# Shaping a minibinder for an Aeromonas Mov34/MPN/PAD-1 family protein

How can a small helical protein grip a surface that mixes charges with greasy side chains? This site on a Mov34/MPN/PAD-1 family protein from Aeromonas sets arginines and lysines among acids, tyrosines and a leucine. A binder must cover the nonpolar patches without stranding charged groups away from water.

Target sequence: MNEIKIISEENFTLEISENVHNIWNSFRQIDHKDLEACGVLIGAINHKEKIIFIDLCSTPQPKDRRSRYSFSLRDCYHQQLVDQKFKETCGKNYYLGTWHTHPEEDPTPSYLDVQDWEKCMKRNMGFQHFAFAIVGLSITKIFIHSRVKD

Starting binder, 94 residues: MKISKEQAERVIKASERVLETLERLNIVLYKSGDDSEEIERASDEAHDAYEESGEAIDEIAEDYGIDFPKDYTVAEIMENNLGKSMQKLLEENR

A model of the two together, with the target as the first chain:
Amino acid sequence: MNEIKIISEENFTLEISENVHNIWNSFRQIDHKDLEACGVLIGAINHKEKIIFIDLCSTPQPKDRRSRYSFSLRDCYHQQLVDQKFKETCGKNYYLGTWHTHPEEDPTPSYLDVQDWEKCMKRNMGFQHFAFAIVGLSITKIFIHSRVKD
Amino acid sequence: MKISKEQAERVIKASERVLETLERLNIVLYKSGDDSEEIERASDEAHDAYEESGEAIDEIAEDYGIDFPKDYTVAEIMENNLGKSMQKLLEENR
């Protein structure tokens, strides 16, 4: 069973759909030769009640750049899924951030991961709250980032 | 254990390129204005550097049966290569 740790300045509770949980389990880098998997996270953050809902995630797609060492979401499917769910839910489910896998048990973000998260947040200036997940072999870490509007 | 001069040079060169590309991406990310093409190019270059760095390390790990620490990211390995501990490791294996 994989342990989930939330990294944030405040105590959040987390609700993850069974589908997302199953997707993360299926893509874990159990073999160190496995490619890094990645996708977007879709759901909602209720900052007032301190609740994170991760309802859906995308999965690796044919046009994505994947290696054992990095990933790049290049396939238009990821944005299409975000747009579709936003429309279907009348804005209640939206882009949260990204997820990706690490081959270590207790994952630590690389400097590249942190800069990719900054890139994601810069492209999504309309959102003040983001969730970024690193799916390790034993521990999944979910980093909650709240931006101060510039 | 001894790694070849070529393998050591590959790791050093890849490590330097990761640092260079990360520095460039950081500068571009925090510039005023919104130049998405420049951001994507800098991001692609950093990802390319990480891939080469990982491949260089994997070559050594495969050839010599070495388990590098699982907690090391490419960026941490590069910092250690420029820092005391990684420089010592490379020097011991030249």
């Amino acid at each position: 069973m994989n342990e989930i740790k939330i990294i944030s300045e405040e105590n959040f509770t987390l609700e993850i759909s069974e589908n997302v949980h199953n997707i993360w389990n299926s893509f874990r880098q159990i073999d160190h030769k496995d490619l890094e998997a990645c996708g977007v996270l879709i759901g909602a953050i209720n900052h007032k009640e301190k609740i994170i809902f991760i309802d859906l995630c995308s999965t690796p797609q044919p046009k994505d750049r994947r290696s054992r060492y990095s990933f790049s979401l290049r396939d238009c499917y990821h944005q299409q899924l975000v747009d579709q769910k936003f429309k279907e839910t009348c804005g209640k489910n939206y882009y949260l951030g990204t997820w990706h896998t690490h081959p270590e048990e207790d994952p630590t973000p690389s400097y590249l991961d942190v800069q990719d998260w900054e890139k994601c947040m810069k492209r999504n200036m309309g959102f003040q709250h983001f969730a970024f997940a690193i799916v390790g072999l034993s521990i999944t870490k979910i980093f909650i980032h709240s931006r101060v509007k510039d | 254990m001894k790694i070849s001069k070529e393998q050591a040079e590959r790791v050093i060169k890849a490590s330097e390129r990761v640092l260079e590309t990360l520095e460039r991406l950081n500068i571009v990310l925090y510039k005023s204005g919104d130049d998405s093409e420049e951001i994507e190019r800098a991001s692609d270059e950093a990802h390319d550097a990480y891939e080469e760095s990982g491949e260089a390390i994997d070559e050594i790990a495969e050839d010599y049966g070495i388990d590098f620490p699982k907690d090391y990211t490419v960026a941490e390995i590069m910092e250690n290569n420029l820092g005391k501990s990684m420089q010592k490791l490379l020097e011991e294996n030249r």

Every structure and binding effect here is a computed prediction, not a measurement. All substitutions are in the binder, and each mutant is made from the best design so far.

## 1. Positions 47, 50 and 73

Would a mutant with p.His47Gln and p.Tyr50Thr in helix 2, plus p.Thr73Asp in a loop, bind more weakly or more strongly? More weakly, the prediction says.

Gln47 gains a hydrogen bond to target Arg65 but loses those that histidine makes to Ser70 and Asp116. Thr50 still meets target Leu112, with less surface to offer, and Asp73 gives up a faint touch on Thr108. Any of these could contribute.

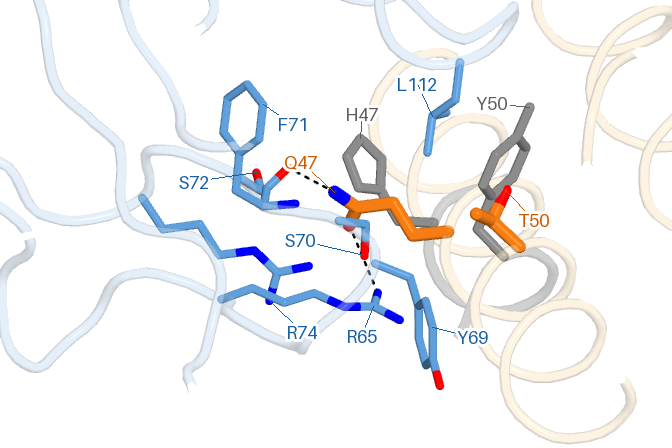
Substitutions p.His47Gln and p.Tyr50Thr near target Arg65, Ser70 and Leu112, with old side chains gray, new ones orange and target residues blue. Each close-up shows one of several predicted models, with close polar atoms joined by dashes; the text follows the consensus of the predictions, so the two can differ.

## 2. Positions 29, 43 and 54

Do p.Leu29Thr in helix 1, with p.Ser43Glu and p.Gly54Tyr in helix 2, improve recognition? No, predicted recognition worsens sharply.

No reliable complex emerges, so only the original contacts can guide us. Leu29 lies against target Gln115 and Lys119, Ser43 hydrogen-bonds to Lys119, and Gly54's backbone bonds to Tyr69. Shrinking the first or enlarging the others may spoil a close fit.

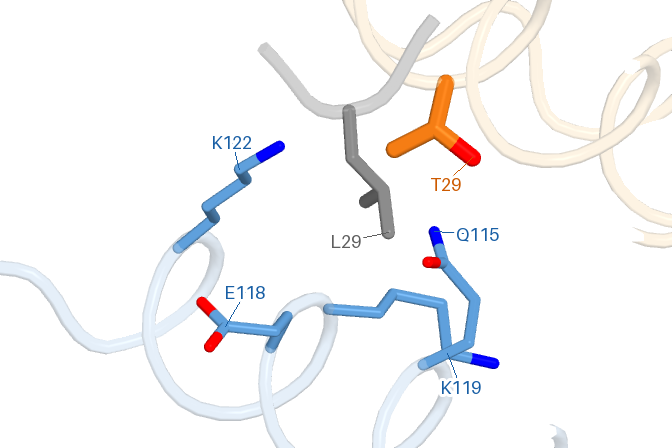
Substitution p.Leu29Thr beside target Gln115, Glu118, Lys119 and Lys122.

## 3. Positions 25, 26 and 79

Would binding be better or worse after p.Leu25His and p.Asn26Glu in helix 1 and p.Glu79Asp in helix 3? Better, by prediction.

His25 keeps leucine's packing against target Gln115 and adds a hydrogen bond to it, while position 26 still only grazes that residue. Where Glu79 brushes target Tyr111, Asp79 settles against Ser110 and Tyr111 and bonds to the latter's backbone. Both new bonds plausibly help, and all three substitutions carry forward.

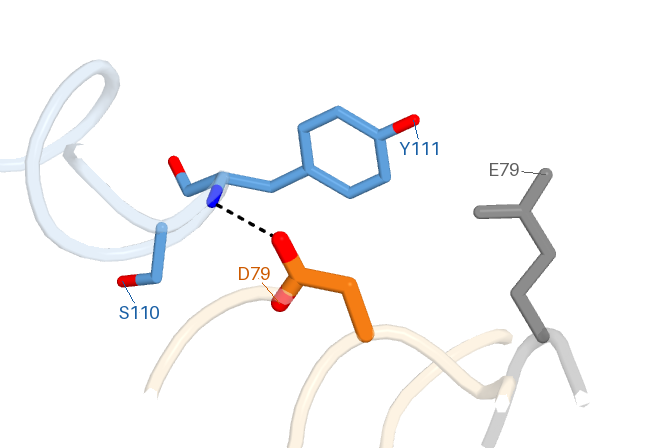
Substitution p.Glu79Asp by target Ser110 and Tyr111, with the old binder overlaid on the new pose.

## 4. Positions 26 and 46

Is pairing p.Glu26Gln in helix 1 with p.Ala46Val in helix 2 a good idea or a bad one? A bad one; computed binding drops steeply.

The original residues only skim target Gln115 and Leu112, respectively, and the mutant finds no convincing placement. Branched valine may crowd the interface or unsettle its helix, but the contacts leave the cause open.

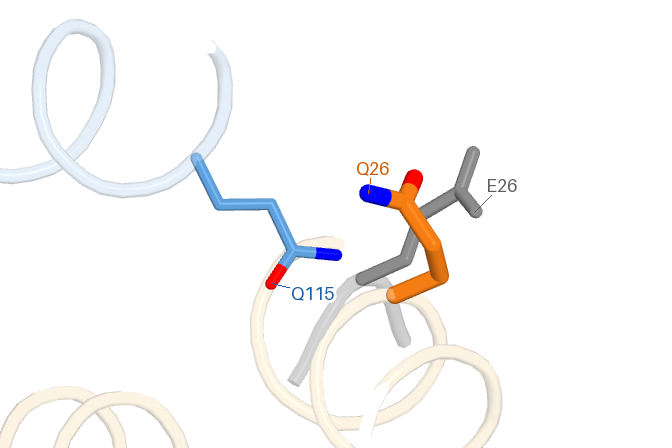
Substitution p.Glu26Gln near target Gln115, overlaid on the earlier pose.

## 5. Position 79

What would you expect from p.Asp79Trp in helix 3? Expect weaker binding.

Aspartate's packing against target Ser110 and Tyr111 disappears, along with its bond to the Tyr111 backbone. Tryptophan finds no lasting contact in exchange. This spot seems to suit a hydrogen-bond acceptor better than a large ring.

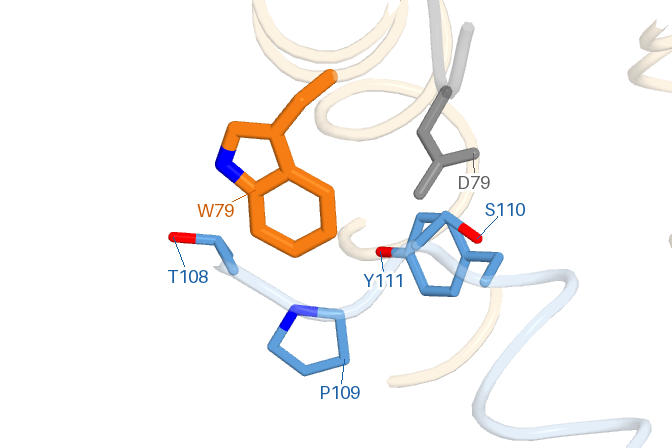
Substitution p.Asp79Trp near target Thr108, Ser110 and Tyr111, with the old binder overlaid on the new pose.

## 6. Positions 44 and 58

If you can only afford mutants that improve binding, does p.Asp44Tyr with p.Asp58Glu qualify? It doesn't; predicted binding falls a long way.

Both sit in helix 2. Asp44 is just within reach of target Arg74, while Asp58 pairs with Arg68 and hydrogen-bonds to Tyr69. Added bulk or length could disturb the fit, but without a trustworthy complex that remains a guess.

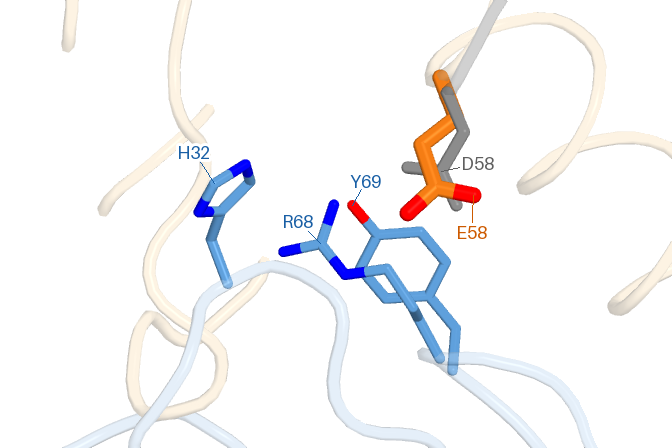
Substitution p.Asp58Glu near target Arg68 and Tyr69, overlaid on the earlier pose.

## 7. Positions 34, 40 and 51

Would p.Asp34Glu in a loop, with p.Glu40Ala and p.Glu51Asn in helix 2, weaken or strengthen binding? Weaken it greatly, most likely.

The original acids all form salt bridges: Asp34 to target Lys122, Glu40 to Lys119 and Arg123, and Glu51 to Arg65. Removing two negative charges opposite such basic partners may explain why no dependable binding arrangement appears.

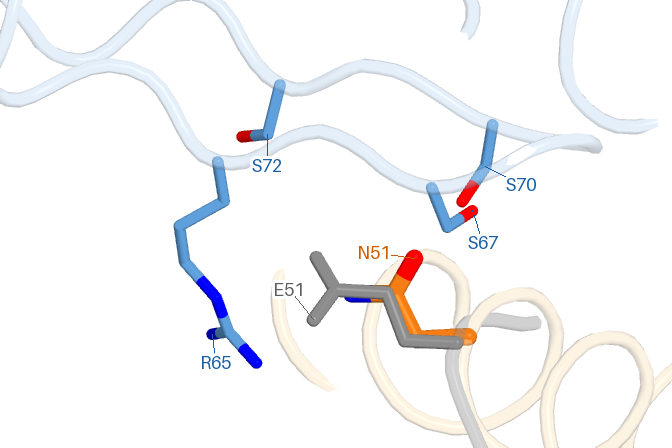
Substitution p.Glu51Asn near target Arg65 and Ser67, overlaid on the earlier pose.

## 8. Position 85

Does p.Ser85Pro in helix 4 improve recognition? Yes, predicted recognition improves.

Neither residue keeps in contact with the target. Elsewhere, binder Tyr50 gains packing against target Ser110, and binder Ala75 against Thr108. Proline restricts the backbone, so it may help indirectly by positioning the neighbouring helices. It stays in the design.

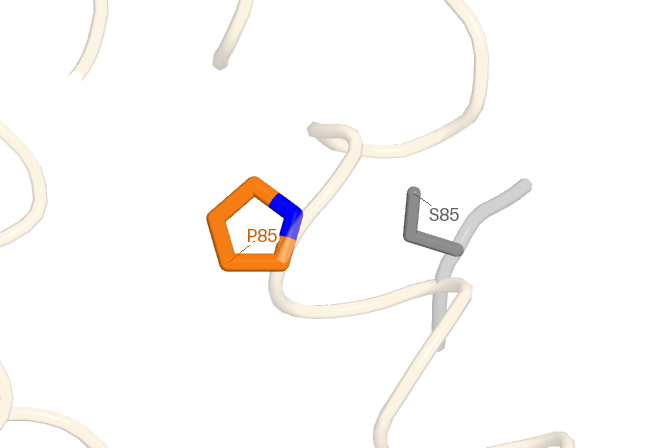
Substitution p.Ser85Pro, with the old binder overlaid on the new pose and no target residue close enough to draw.

## 9. Position 22

Would the binder do better or worse after p.Leu22Phe in helix 1? Much worse, according to the modelling.

Phenylalanine keeps leucine's contacts with target Tyr111, Leu112 and Gln115. However, binder His47 loses target Ser72, and binder Tyr50 loses Ser70 and its bond to the Leu112 backbone. The larger ring may be nudging helix 2 out of place.

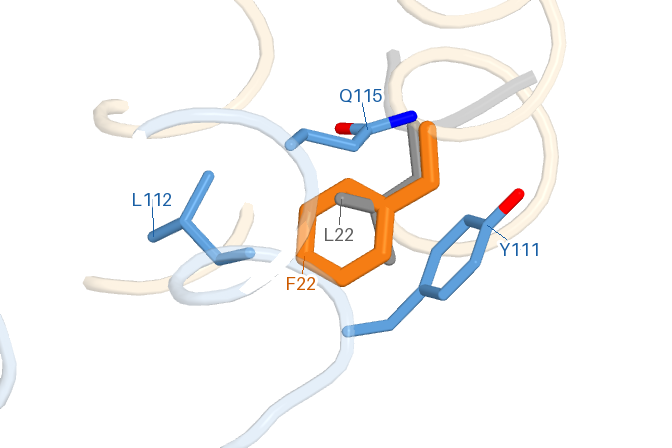
Substitution p.Leu22Phe beside target Tyr111, Leu112 and Gln115.

## 10. Positions 51, 57 and 79

Are p.Glu51Tyr and p.Ile57Tyr in helix 2, with p.Asp79Glu in helix 3, a good idea? No, predicted affinity falls sharply.

Tyrosine cannot reproduce Glu51's salt bridge to target Arg65. The mutant also enlarges Ile57, at the edge of target Tyr69, and lengthens the acid facing Ser110 and Tyr111. Its position on the target is too uncertain to tell which matters most.

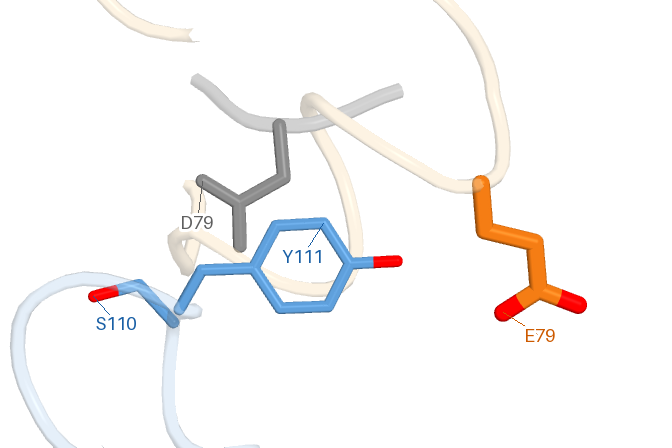
Substitution p.Asp79Glu near target Ser110 and Tyr111, overlaid on the earlier pose.

## 11. Positions 44 and 46

What should you expect from p.Asp44Glu and p.Ala46Val, both in helix 2? Expect far weaker binding.

Asp44 now bridges to target Arg74, and glutamate preserves that charge, yet no credible complex forms. The same happens in mutant 4, which also replaces the alanine beside target Leu112 with valine. That makes Val46 a suspect, though it is never tested alone.

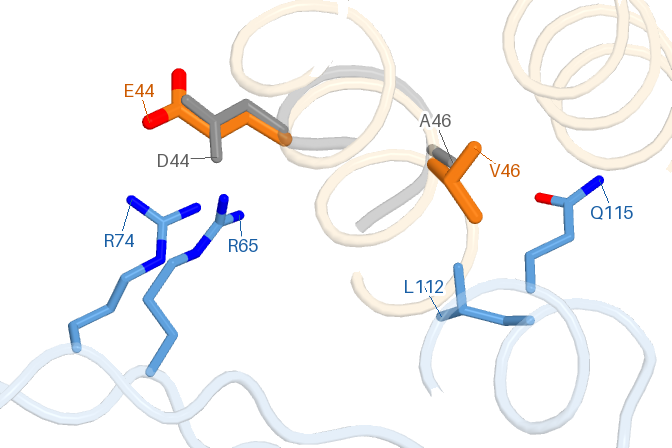
Substitutions p.Asp44Glu and p.Ala46Val near target Arg74 and Leu112, overlaid on the earlier pose.

## 12. Positions 44 and 53

On a budget reserved for improvements, does p.Asp44Asn with p.Ser53Leu in helix 2 qualify? It does; computed binding goes up.

Asn44 gives up the salt bridge to target Arg74, and position 53 makes no stable target contact either way. Binder Pro69 gains packing against target Arg68 and Tyr69, while binder Asp58 loses Arg68. Leucine may firm up the helical bundle, but the two effects cannot be separated. Both substitutions are kept.

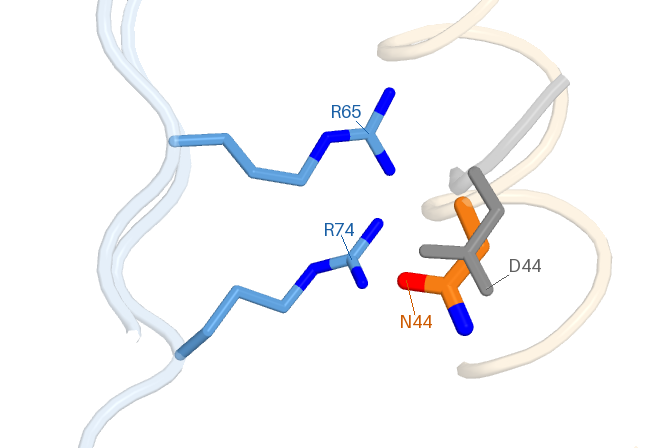
Substitution p.Asp44Asn near target Arg65 and Arg74.

## 13. Positions 75 and 78

Would p.Ala75Ile with p.Met78Ile in helix 3 bind more weakly or more strongly? Much more weakly, in the model.

Ala75 rests on target Thr108 and Met78 on Tyr69. Both contacts vanish as the binder shifts, leaving Ile75 merely skirting target Glu36, Arg68, Tyr69 and His102. Branched isoleucine may fit poorly where a tiny or flexible side chain sits comfortably.

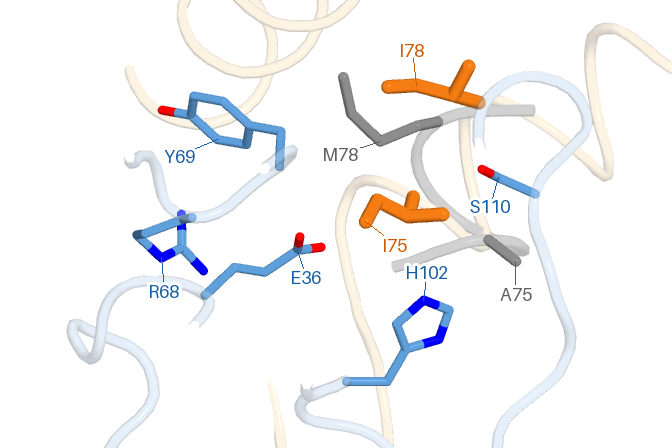
Substitutions p.Ala75Ile and p.Met78Ile near target Glu36, Arg68, Tyr69 and His102, with the old binder overlaid on the new pose.

## 14. Positions 26, 44 and 79

Do p.Glu26Arg, p.Asn44Asp and p.Asp79Glu, in helices 1, 2 and 3 respectively, improve recognition? No, predicted recognition is far poorer.

Asp44 restores the bridge to target Arg74, Glu79 keeps aspartate's contacts, and Arg26 still grazes Gln115, so local contacts explain little. Elsewhere, binder Asp67 loses its bridge to target Arg68. Arg26 might also be unwelcome near the target's lysines.

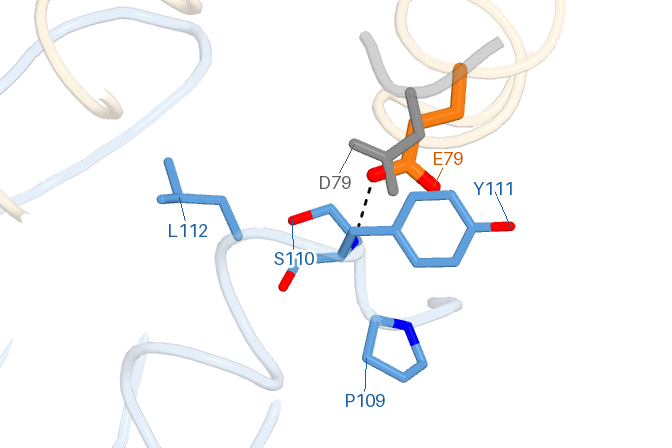
Substitution p.Asp79Glu beside target Ser110 and Tyr111.

## 15. Position 74

Would binding be better or worse after p.Val74Glu in helix 3? Far worse, by prediction.

Valine nestles against target Tyr69, His102 and Pro103. Glutamate loses the Pro103 contact and brings its negative charge close to target Glu36 and Glu104. Repulsion probably adds to the cost of placing a charge in this pocket.

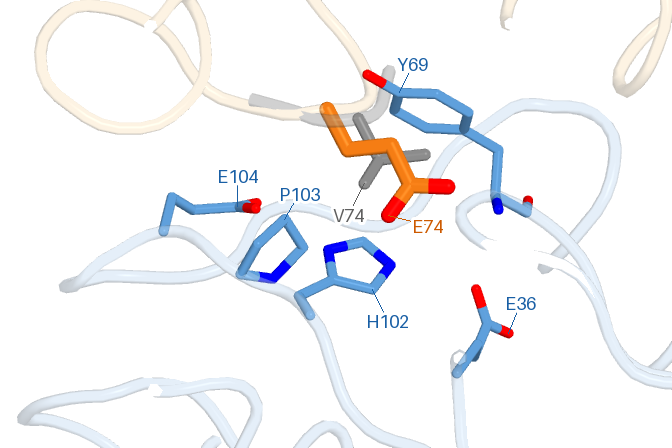
Substitution p.Val74Glu among target Glu36, Tyr69, His102, Pro103 and Glu104.

## 16. Position 78

Is p.Met78Trp in helix 3 a good idea or a bad one? A bad one; modelled binding drops heavily.

Methionine lies against target Tyr69, whereas tryptophan makes no sustained contact, and the bridge from binder Asp67 to target Arg68 breaks too. Isoleucine also misses Tyr69 in mutant 13, suggesting that reaching this ring takes a long, flexible chain.

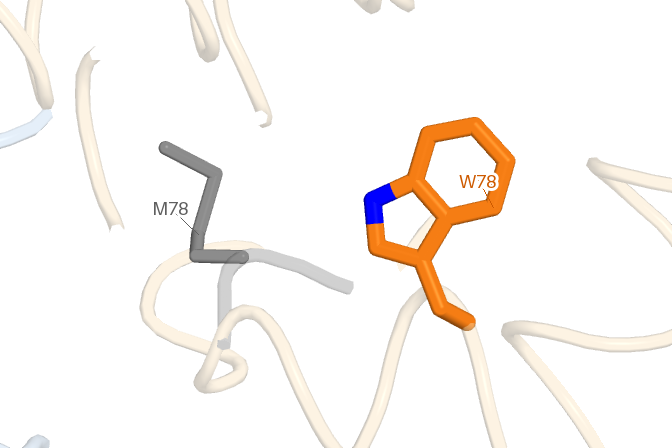
Substitution p.Met78Trp, with the old binder overlaid on the new pose and no target residue close enough to draw.

## What this target wants

The best design overall is mutant 12, carrying p.Leu25His, p.Asn26Glu, p.Asp44Asn, p.Ser53Leu, p.Glu79Asp and p.Ser85Pro. It is predicted to bind far better than the starting binder, with a confidently modelled interface.

Final sequence: MKISKEQAERVIKASERVLETLERHEIVLYKSGDDSEEIERASNEAHDAYEELGEAIDEIAEDYGIDFPKDYTVAEIMDNNLGKPMQKLLEENR

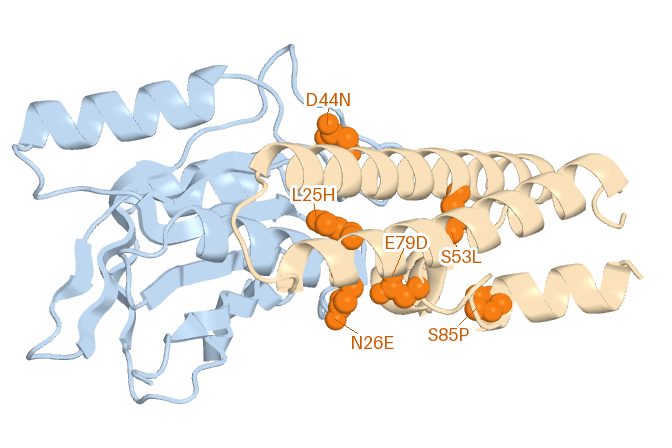
The final complex, with the target pale blue, the binder pale orange and side chains that differ from the start as orange spheres.

The predictions favor closely fitted nonpolar side chains on the binder: Leu22 against target Tyr111 and Leu112, Val74 against Tyr69, His102 and Pro103, and Met78 against Tyr69. They also favor Asp79, which bonds to the target's Tyr111 backbone. Each position suffers when substituted alone.

With less certainty, they favor binder Leu29 along target Gln115 and Lys119, His25 bonding to Gln115, and His47 and Tyr50 around Leu112. The binder's acids at 40, 48, 51 and 67 meet the target's basic residues, although the best design does without the bridge at 44. Away from the interface, Pro85 helps, and Leu53 may too.

The predictions argue against large rings at binder positions 22, 78 and 79, an acid at 74, and possibly branched side chains at 46 and 75 or the removal of several salt bridges at once.